The target is a toprim domain-containing protein from Peribacillus butanolivorans.

Target sequence: MLFTKGWFFYNIGKYKDGDMQQVHARFNVKFGEPKHLKFYESSIDLLSHATLNKKELKDTWLISMEGLKHNTVYNYVLKAKEQLKDTPESVSLCVDNDKAGKAFVEKLSMLEVKRKDDTSYSMQQELPTKGKDWNEQLKLTVKNREEAKKRTLQHKQLER

Starting minibinder sequence: MPTPEETLKDLKKNLREVEKAKKKHKERRKKGKGTEKGSKMFDQAELALKLAINLPKDLMAEEQ

Computed backbone of the complex, before any changes:
């Protein structure tokens, strides 16, 4: 089963600022070997994208940058290279579909990832196609699915 | 390393704690205390925990 091969690496930070409790939750998810790396601006984006694309998670590491942090991308490419003894097969930048996210992709796409055999590839852009971020896309996808179910039920009722 | 079952129990425990703290924060907001940034952080943590708890269910449902 796909989930039993995946592993949540998470941290729940709880602290006080004066008498007010604050909370932060961070998630990374790793399935198998790091042949495919995917980078997200937030843990919610990561978890939303994983929910939308659960059949495409074999040998994939999903990493939250908690912002737009190119050093996190570099560090995980190096980690994957050490484990695989070559570069990952793909690196995807699954950031928000806004000006800042597009600028981040543009900056990083100028880099080439060089394989052992001297071939190379560019980091891939993987932006939401609906809404600003992956959670908005998840919400819209669920909403559209529920509306389609209502239409199907109404059609069956009219066929009586 | 914790089992998947222990991880799920821990996530559910943390969700209950975040929901309790979020309720207290909402009461402070009604009194003009706290911040919108704080409200957003509670909302974000709650959503992340709900997504992490529900992802295994979605994977299992597709196998049926």
């Amino acid at each position: 089963m796909l989930f039993t091969k995946g592993w949540f690496f998470y941290n729940i930070g709880k602290y006080k600022d004066g008498d007010m409790q604050q909370v932060h939750a961070r998630f990374n998810v790793k399935f198998g070997e790091p042949k495919h790396l995917k980078f997200y601006e937030s843990s919610i984006d990561l978890l939303s994208h994983a929910t939308l694309n659960k059949k495409e998670l074999k040998d994939t590491w999903l990493i939250s940058m908690e912002g737009l942090k190119h050093n996190t991308v570099y560090n995980y490419v190096l980690k994957a290279k050490e484990q695989l003894k070559d570069t990952p097969e793909s690196v995807s930048l699954c950031v928000d579909n806004d000006k800042a996210g597009k600028a981040f992709v543009e900056k990083l796409s100028m880099l080439e990832v060089k394989r052992k055999d001297d071939t190379s590839y560019s980091m891939q852009q993987e932006l939401p196609t609906k809404g600003k971020d992956w959670n908005e896309q998840l919400k819209l996808t669920v909403k559209n699915r529920e509306e389609a179910k209502k239409r199907t039920l109404q059609h069956k009722q009219l066929e009586r | 390393m914790p089992t998947p079952e222990e991880t799920l129990k821990d996530l559910k425990k943390n969700l209950r704690e975040v929901e309790k703290a979020k309720k207290k924060h909402k009461e402070r907001r009604k009194k003009g205390k706290g911040t919108e940034k704080g409200s957003k952080m509670f909302d974000q943590a709650e959503l992340a925990l709900k997504l992490a708890i529900n992802l295994p269910k979605d994977l299992m449902a597709e196998e049926q």

All structures and binding outcomes described here are computed predictions, not measurements.

The first design has methionine in place of binder Thr3, which grazes target Trp7, and tyrosine in place of Leu11, which rests against target Tyr10 and Phe27 from helix 1. Predicted affinity falls sharply relative to the starting design. The binder cannot be placed reliably, so its new contacts are unknown; tyrosine may be too bulky between those aromatic rings.

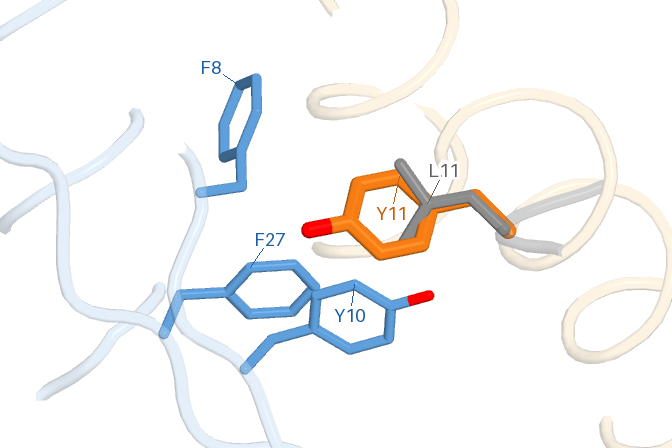
Tyrosine (orange) in place of binder Leu11 (gray), overlaid on the earlier pose, with target Phe8, Tyr10 and Phe27 (blue). Only one of the repeated predictions is pictured each time, with dashes for its possible hydrogen bonds; only those that persist from model to model count as bonds in the text.

Again from the starting design, methionine in place of Arg28 is paired with glutamate in place of Ala48. The arginine forms a salt bridge with target Asp19, and the alanine, in helix 2, touches target Phe27. The pair is computed to be highly unfavorable. No dependable binding arrangement emerges, plausibly because one mutation removes a charge pair and the other buries a charge.

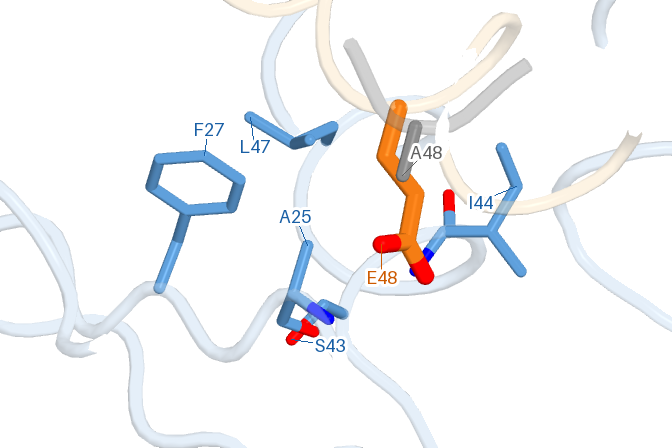
Glutamate in place of binder Ala48, with target Ala25, Phe27, Ile44 and Leu47.

Next come histidine in place of binder Met1, which lies on target Trp7, and serine in place of Met41, a helix 2 residue brushing target Tyr15, Gln22 and Val23. The modelled interface improves, and this design becomes the current lead. His1 contacts target Trp7 and Phe9, while Ser41 meets target Gln22 and hydrogen bonds to the Val23 backbone. A short hydroxyl side chain may suit this strand, though either mutation could be responsible. Binder Glu17 loses its salt bridge to target Lys14.

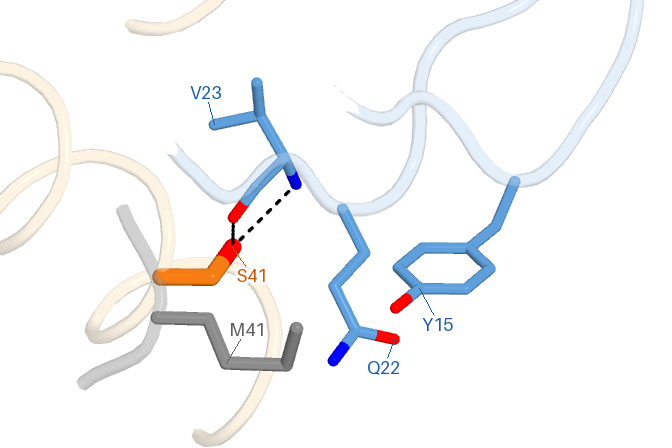
Serine in place of binder Met41, with target Tyr15, Gln22 and Val23.

Isoleucine in place of binder Gln44 alters a helix 2 contact with target Ile44. The result is a large predicted loss. The new side chain reaches target Ala25, Phe27 and Ile44, but the binder docks differently, suggesting that a branched residue fits the original arrangement poorly.

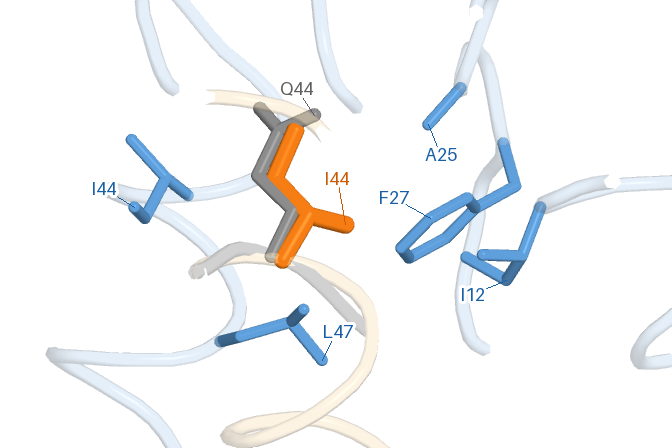
Isoleucine in place of binder Gln44, with the earlier binder overlaid on the new pose, near target Ala25, Phe27 and Ile44.

Another design has asparagine in place of binder Phe42, which covers target Met20 through Val23, and tryptophan in place of binder Leu47, which touches target Ile44. The modelled interface deteriorates markedly. Trp47 contacts target Ile44, Leu138 and Lys139 and hydrogen bonds to Asn135, but Asn42 only skims target Met20, and the binder shifts. Lost strand coverage or the bulk of tryptophan could be responsible.

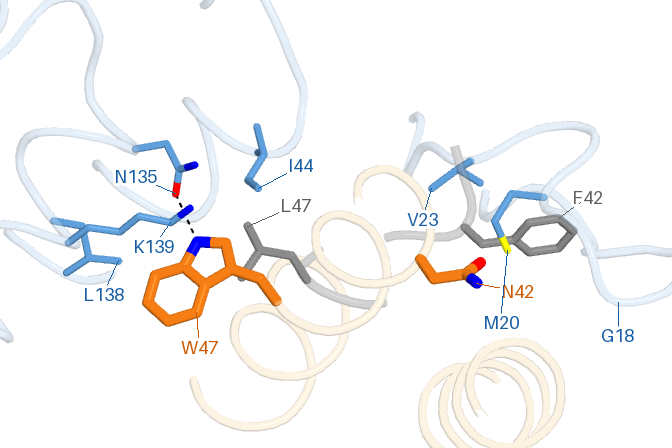
Tryptophan in place of binder Leu47 and asparagine in place of Phe42, with target Met20, Val23, Ile44, Asn135 and Leu138.

Glutamate in place of binder His1, which contacts target Trp7 and Phe9, accompanies threonine in place of Ala48, which faces target Phe27. Together they are predicted to be severely damaging. Glu1 retains only target Trp7, while Thr48 touches target Ala25 and Phe27. Threonine may crowd a tight nonpolar site, although the mutation at the terminus may also contribute.

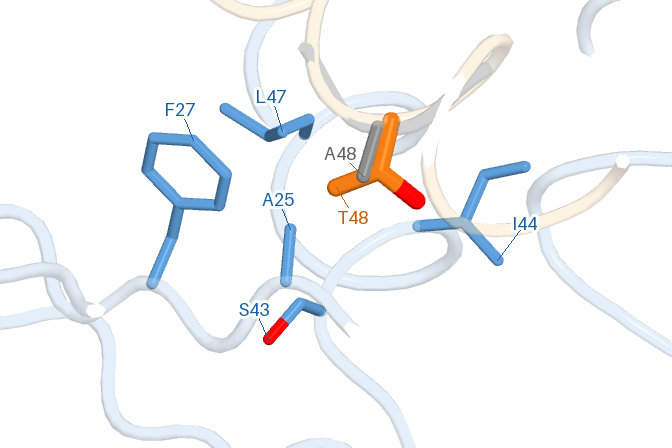
Threonine in place of binder Ala48, with target Ala25, Phe27, Ile44 and Leu47.

Methionine in place of binder Glu62 changes a residue near the end of helix 2 that has no consistent target partner. Predicted affinity rises, and the mutation joins His1 and Ser41 in the current lead. Met62 lies against target Lys54 and Lys55, probably using the hydrocarbon stems of these loop lysines as a nonpolar surface. Binder Leu49 gives up its contact with target Phe27.

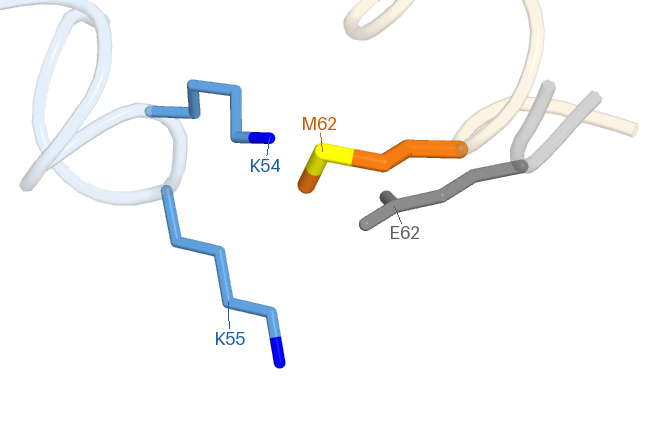
Methionine in place of binder Glu62, with target Lys54 and Lys55.

The next design has glutamine in place of binder Ala48 and alanine in place of Leu51, residues that touch target Phe27 and Leu47, respectively. A large predicted loss follows. Gln48 hydrogen bonds to the target Ala25 backbone and meets Ile44, and Ala51 still reaches target Leu47. However, the binder shifts and helix 1 loses contacts with target Tyr10 and Ile12, perhaps because the longer residue at position 48 displaces it.

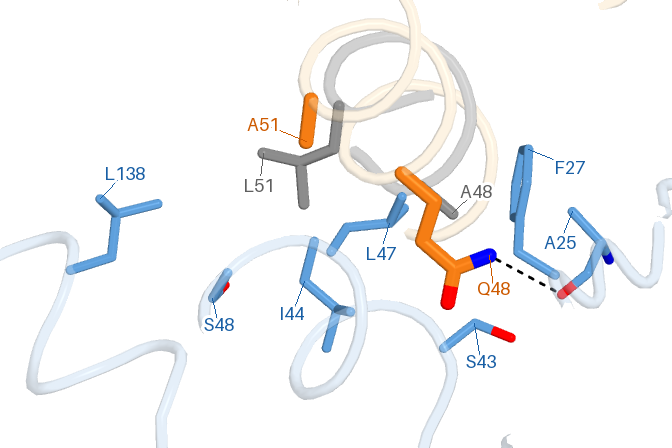
Glutamine in place of binder Ala48 and alanine in place of Leu51, with target Ala25, Phe27, Ile44 and Leu47.

Glutamate in place of binder Leu11, the partner of target Tyr10 and Phe27, is combined with glutamate in place of Lys33, a loop residue just within reach of target Asp19. Predicted affinity falls steeply. Glu11 contacts target Phe8 instead, Glu33 has no stable partner, and the shifted binder loses further contacts with target Tyr10 and Ile12. A carboxylate probably suits the aromatic patch poorly, and Glu33 may be repelled by target Asp19.

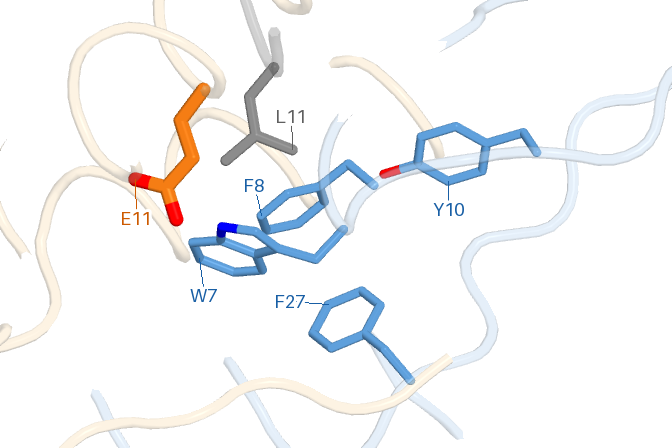
Glutamate in place of binder Leu11, with target Trp7, Phe8, Tyr10 and Phe27.

Valine in place of binder Ala45 enlarges a helix 2 residue seated on target Val23. The mutation is computed to be unfavorable. Val45 extends to target His24 and Ala25 as well, but binder Lys37 loses target Gln22. The added contacts do not explain the result; the helix may simply sit better with alanine.

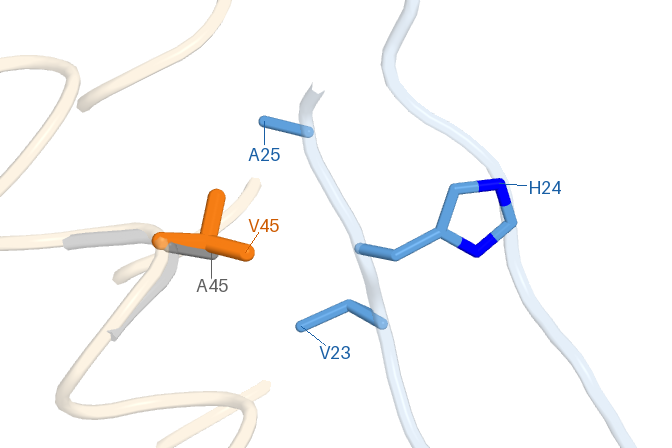
Valine in place of binder Ala45, with target Val23, His24 and Ala25.

A further design has valine in place of binder Leu11, which contacts target Tyr10 and Phe27, and valine in place of Thr35, a loop residue against target Met20. This is predicted to be highly damaging. The binder's placement is too uncertain to assign contacts. Valine may fall short of the aromatic rings and favors helices less than leucine, but the two mutations cannot be separated.

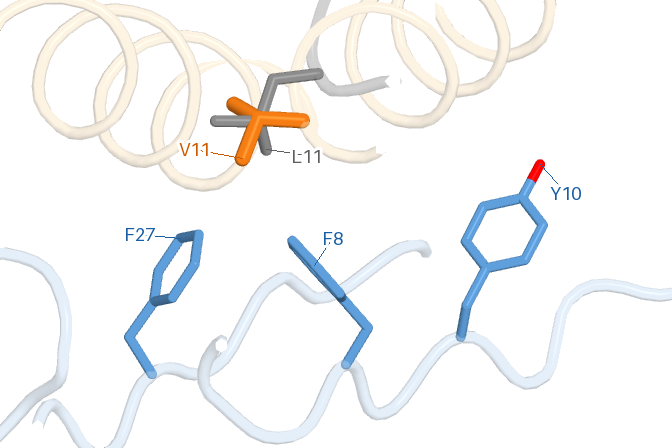
Valine in place of binder Leu11, with target Phe8, Tyr10 and Phe27.

Aspartate in place of binder Gly38, which scarcely meets target Gln21 and Gln22, comes with glutamate in place of Leu59, which nestles among target Phe3, Phe31 and Lys54. The modelled interface deteriorates. In a different docking arrangement, Asp38 hydrogen bonds to target Tyr15 and Gln22, while Glu59 makes a backbone hydrogen bond with target Gly32 and lies near target Asp59. Lost hydrophobic contact and charge repulsion probably outweigh the new bonds.

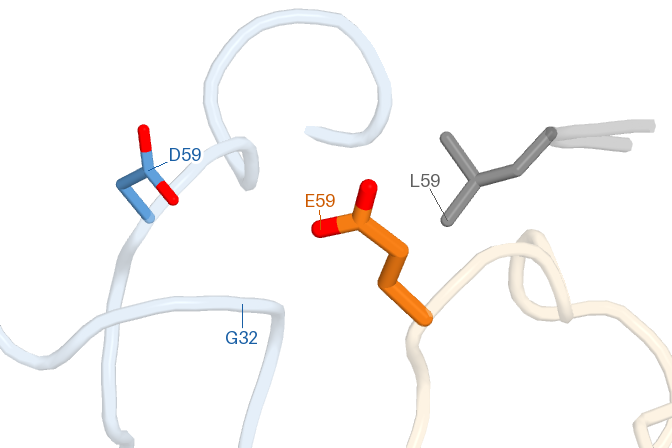
Glutamate in place of binder Leu59, with the earlier binder overlaid on the new pose, near target Gly32 and Asp59.

Leucine in place of the same lightly engaged Gly38 is paired with aspartate in place of binder Glu63, which hydrogen bonds to the backbone of target Leu2 and Phe3. Predicted affinity falls. Leu38 contacts target Met20 and Gln22, but nearby binder residues lose their holds on target Asp19 and Met20. Asp63 touches only target Met1. Leucine may disturb the binder's loop, and aspartate may be too short for the former hydrogen bonds.

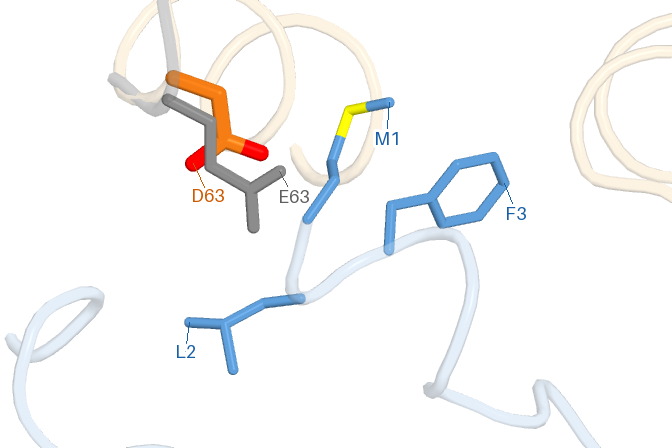
Aspartate in place of binder Glu63, with target Met1, Leu2 and Phe3.

Phenylalanine in place of binder Leu51 enlarges the side chain facing target Leu47. The mutation is computed to be strongly unfavorable. The ring contacts target Ile44, Leu47 and Leu138, but binder Lys37 and Leu55 lose target Gln22 and Lys54, respectively. Extra bulk in the middle of helix 2 may loosen its fit on either side.

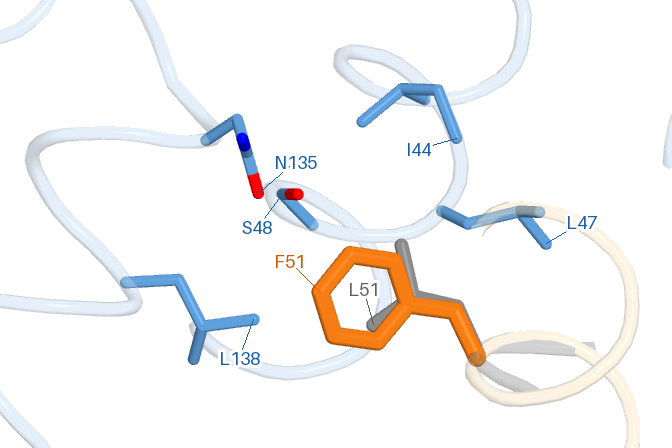
Phenylalanine in place of binder Leu51, with target Ile44, Leu47 and Leu138.

Aspartate in place of binder Asn14, which touches target Ile12 from helix 1, is combined with valine in place of Pro56, which meets target Phe3 and Phe8 from helix 2. The design yields a predicted gain, and both mutations enter the current lead. Asp14 contacts target Tyr10 and Ile12 and hydrogen bonds to Tyr10, as binder Asp10 loses such a bond. Val56 keeps target Phe8. The relocated bond or a more regular helix without proline could account for the gain.

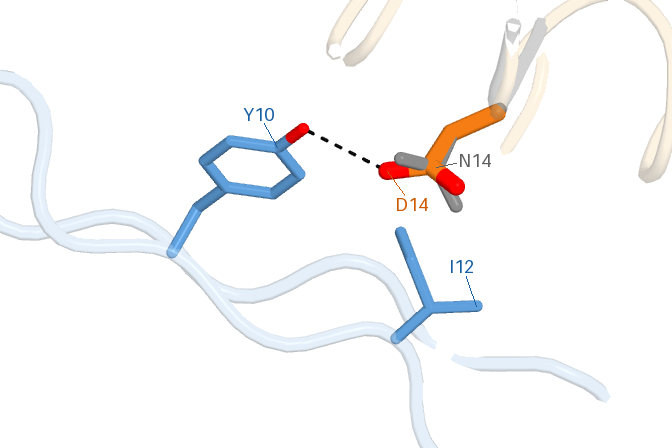
Aspartate in place of binder Asn14, with target Tyr10 and Ile12.

Glutamate in place of binder Phe42, which now rests on target Val23, accompanies leucine in place of Glu63, which contacts target Met1 and hydrogen bonds to the Leu2 backbone. The pair is predicted to be damaging. Glu42 still touches target Val23, but Leu63 makes no lasting contact, and binder His1 and Ser41 lose target Trp7 and Gln22, respectively. Losing the terminal hydrogen bond or placing a charge against valine may be the cause.

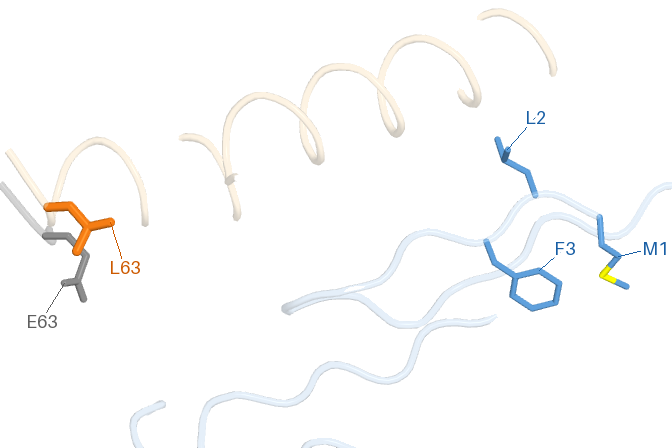
Leucine in place of binder Glu63, with target Met1, Leu2 and Phe3.

The best design overall carries histidine in place of Met1, aspartate in place of Asn14, serine in place of Met41, valine in place of Pro56 and methionine in place of Glu62. It shows a large predicted gain over the starting design, and its interface is modelled with confidence.

Final sequence: HPTPEETLKDLKKDLREVEKAKKKHKERRKKGKGTEKGSKSFDQAELALKLAINLVKDLMAMEQ

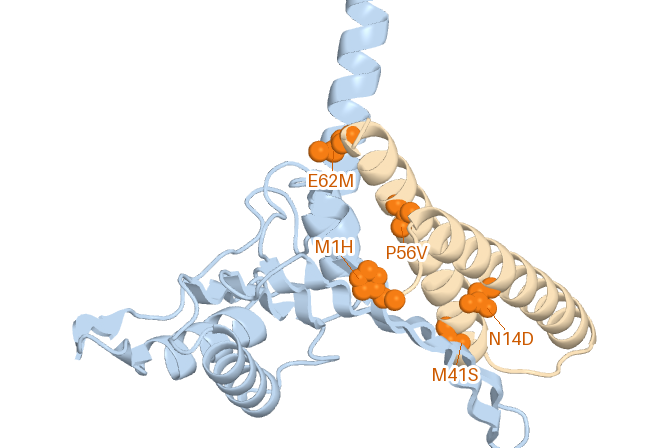
The final complex, with the target pale blue, the binder pale orange and side chains that differ from the start as orange spheres.

For this target, the predictions favor a closely fitted nonpolar core. Binder Leu11 meets target Tyr10 and Phe27, Leu51 meets target Ile44 and Leu47, and Leu59 meets target Phe3 and Phe31. Small alanines at binder positions 45 and 48 face target Val23 and Phe27, with Phe42 and Gln44 retained nearby. At the edges, the favored designs offer hydrogen bonds from Asp14 to target Tyr10, from Ser41 to the target Val23 backbone and from Glu63 to the target Leu2 backbone, while Arg28 pairs with target Asp19. Methionine at position 62, against target Lys54 and Lys55, is the only predicted gain traced to a single mutation.

The predictions disfavor isoleucine at binder position 44 and added bulk at 45 and 51. Less directly, since the mutations come in pairs, they also disfavor larger residues at 48, replacement of Leu11, Phe42 or Glu63, and negative charge at 59. Extra contacts at one position tend not to raise predicted affinity when they move the binder or cost contacts elsewhere.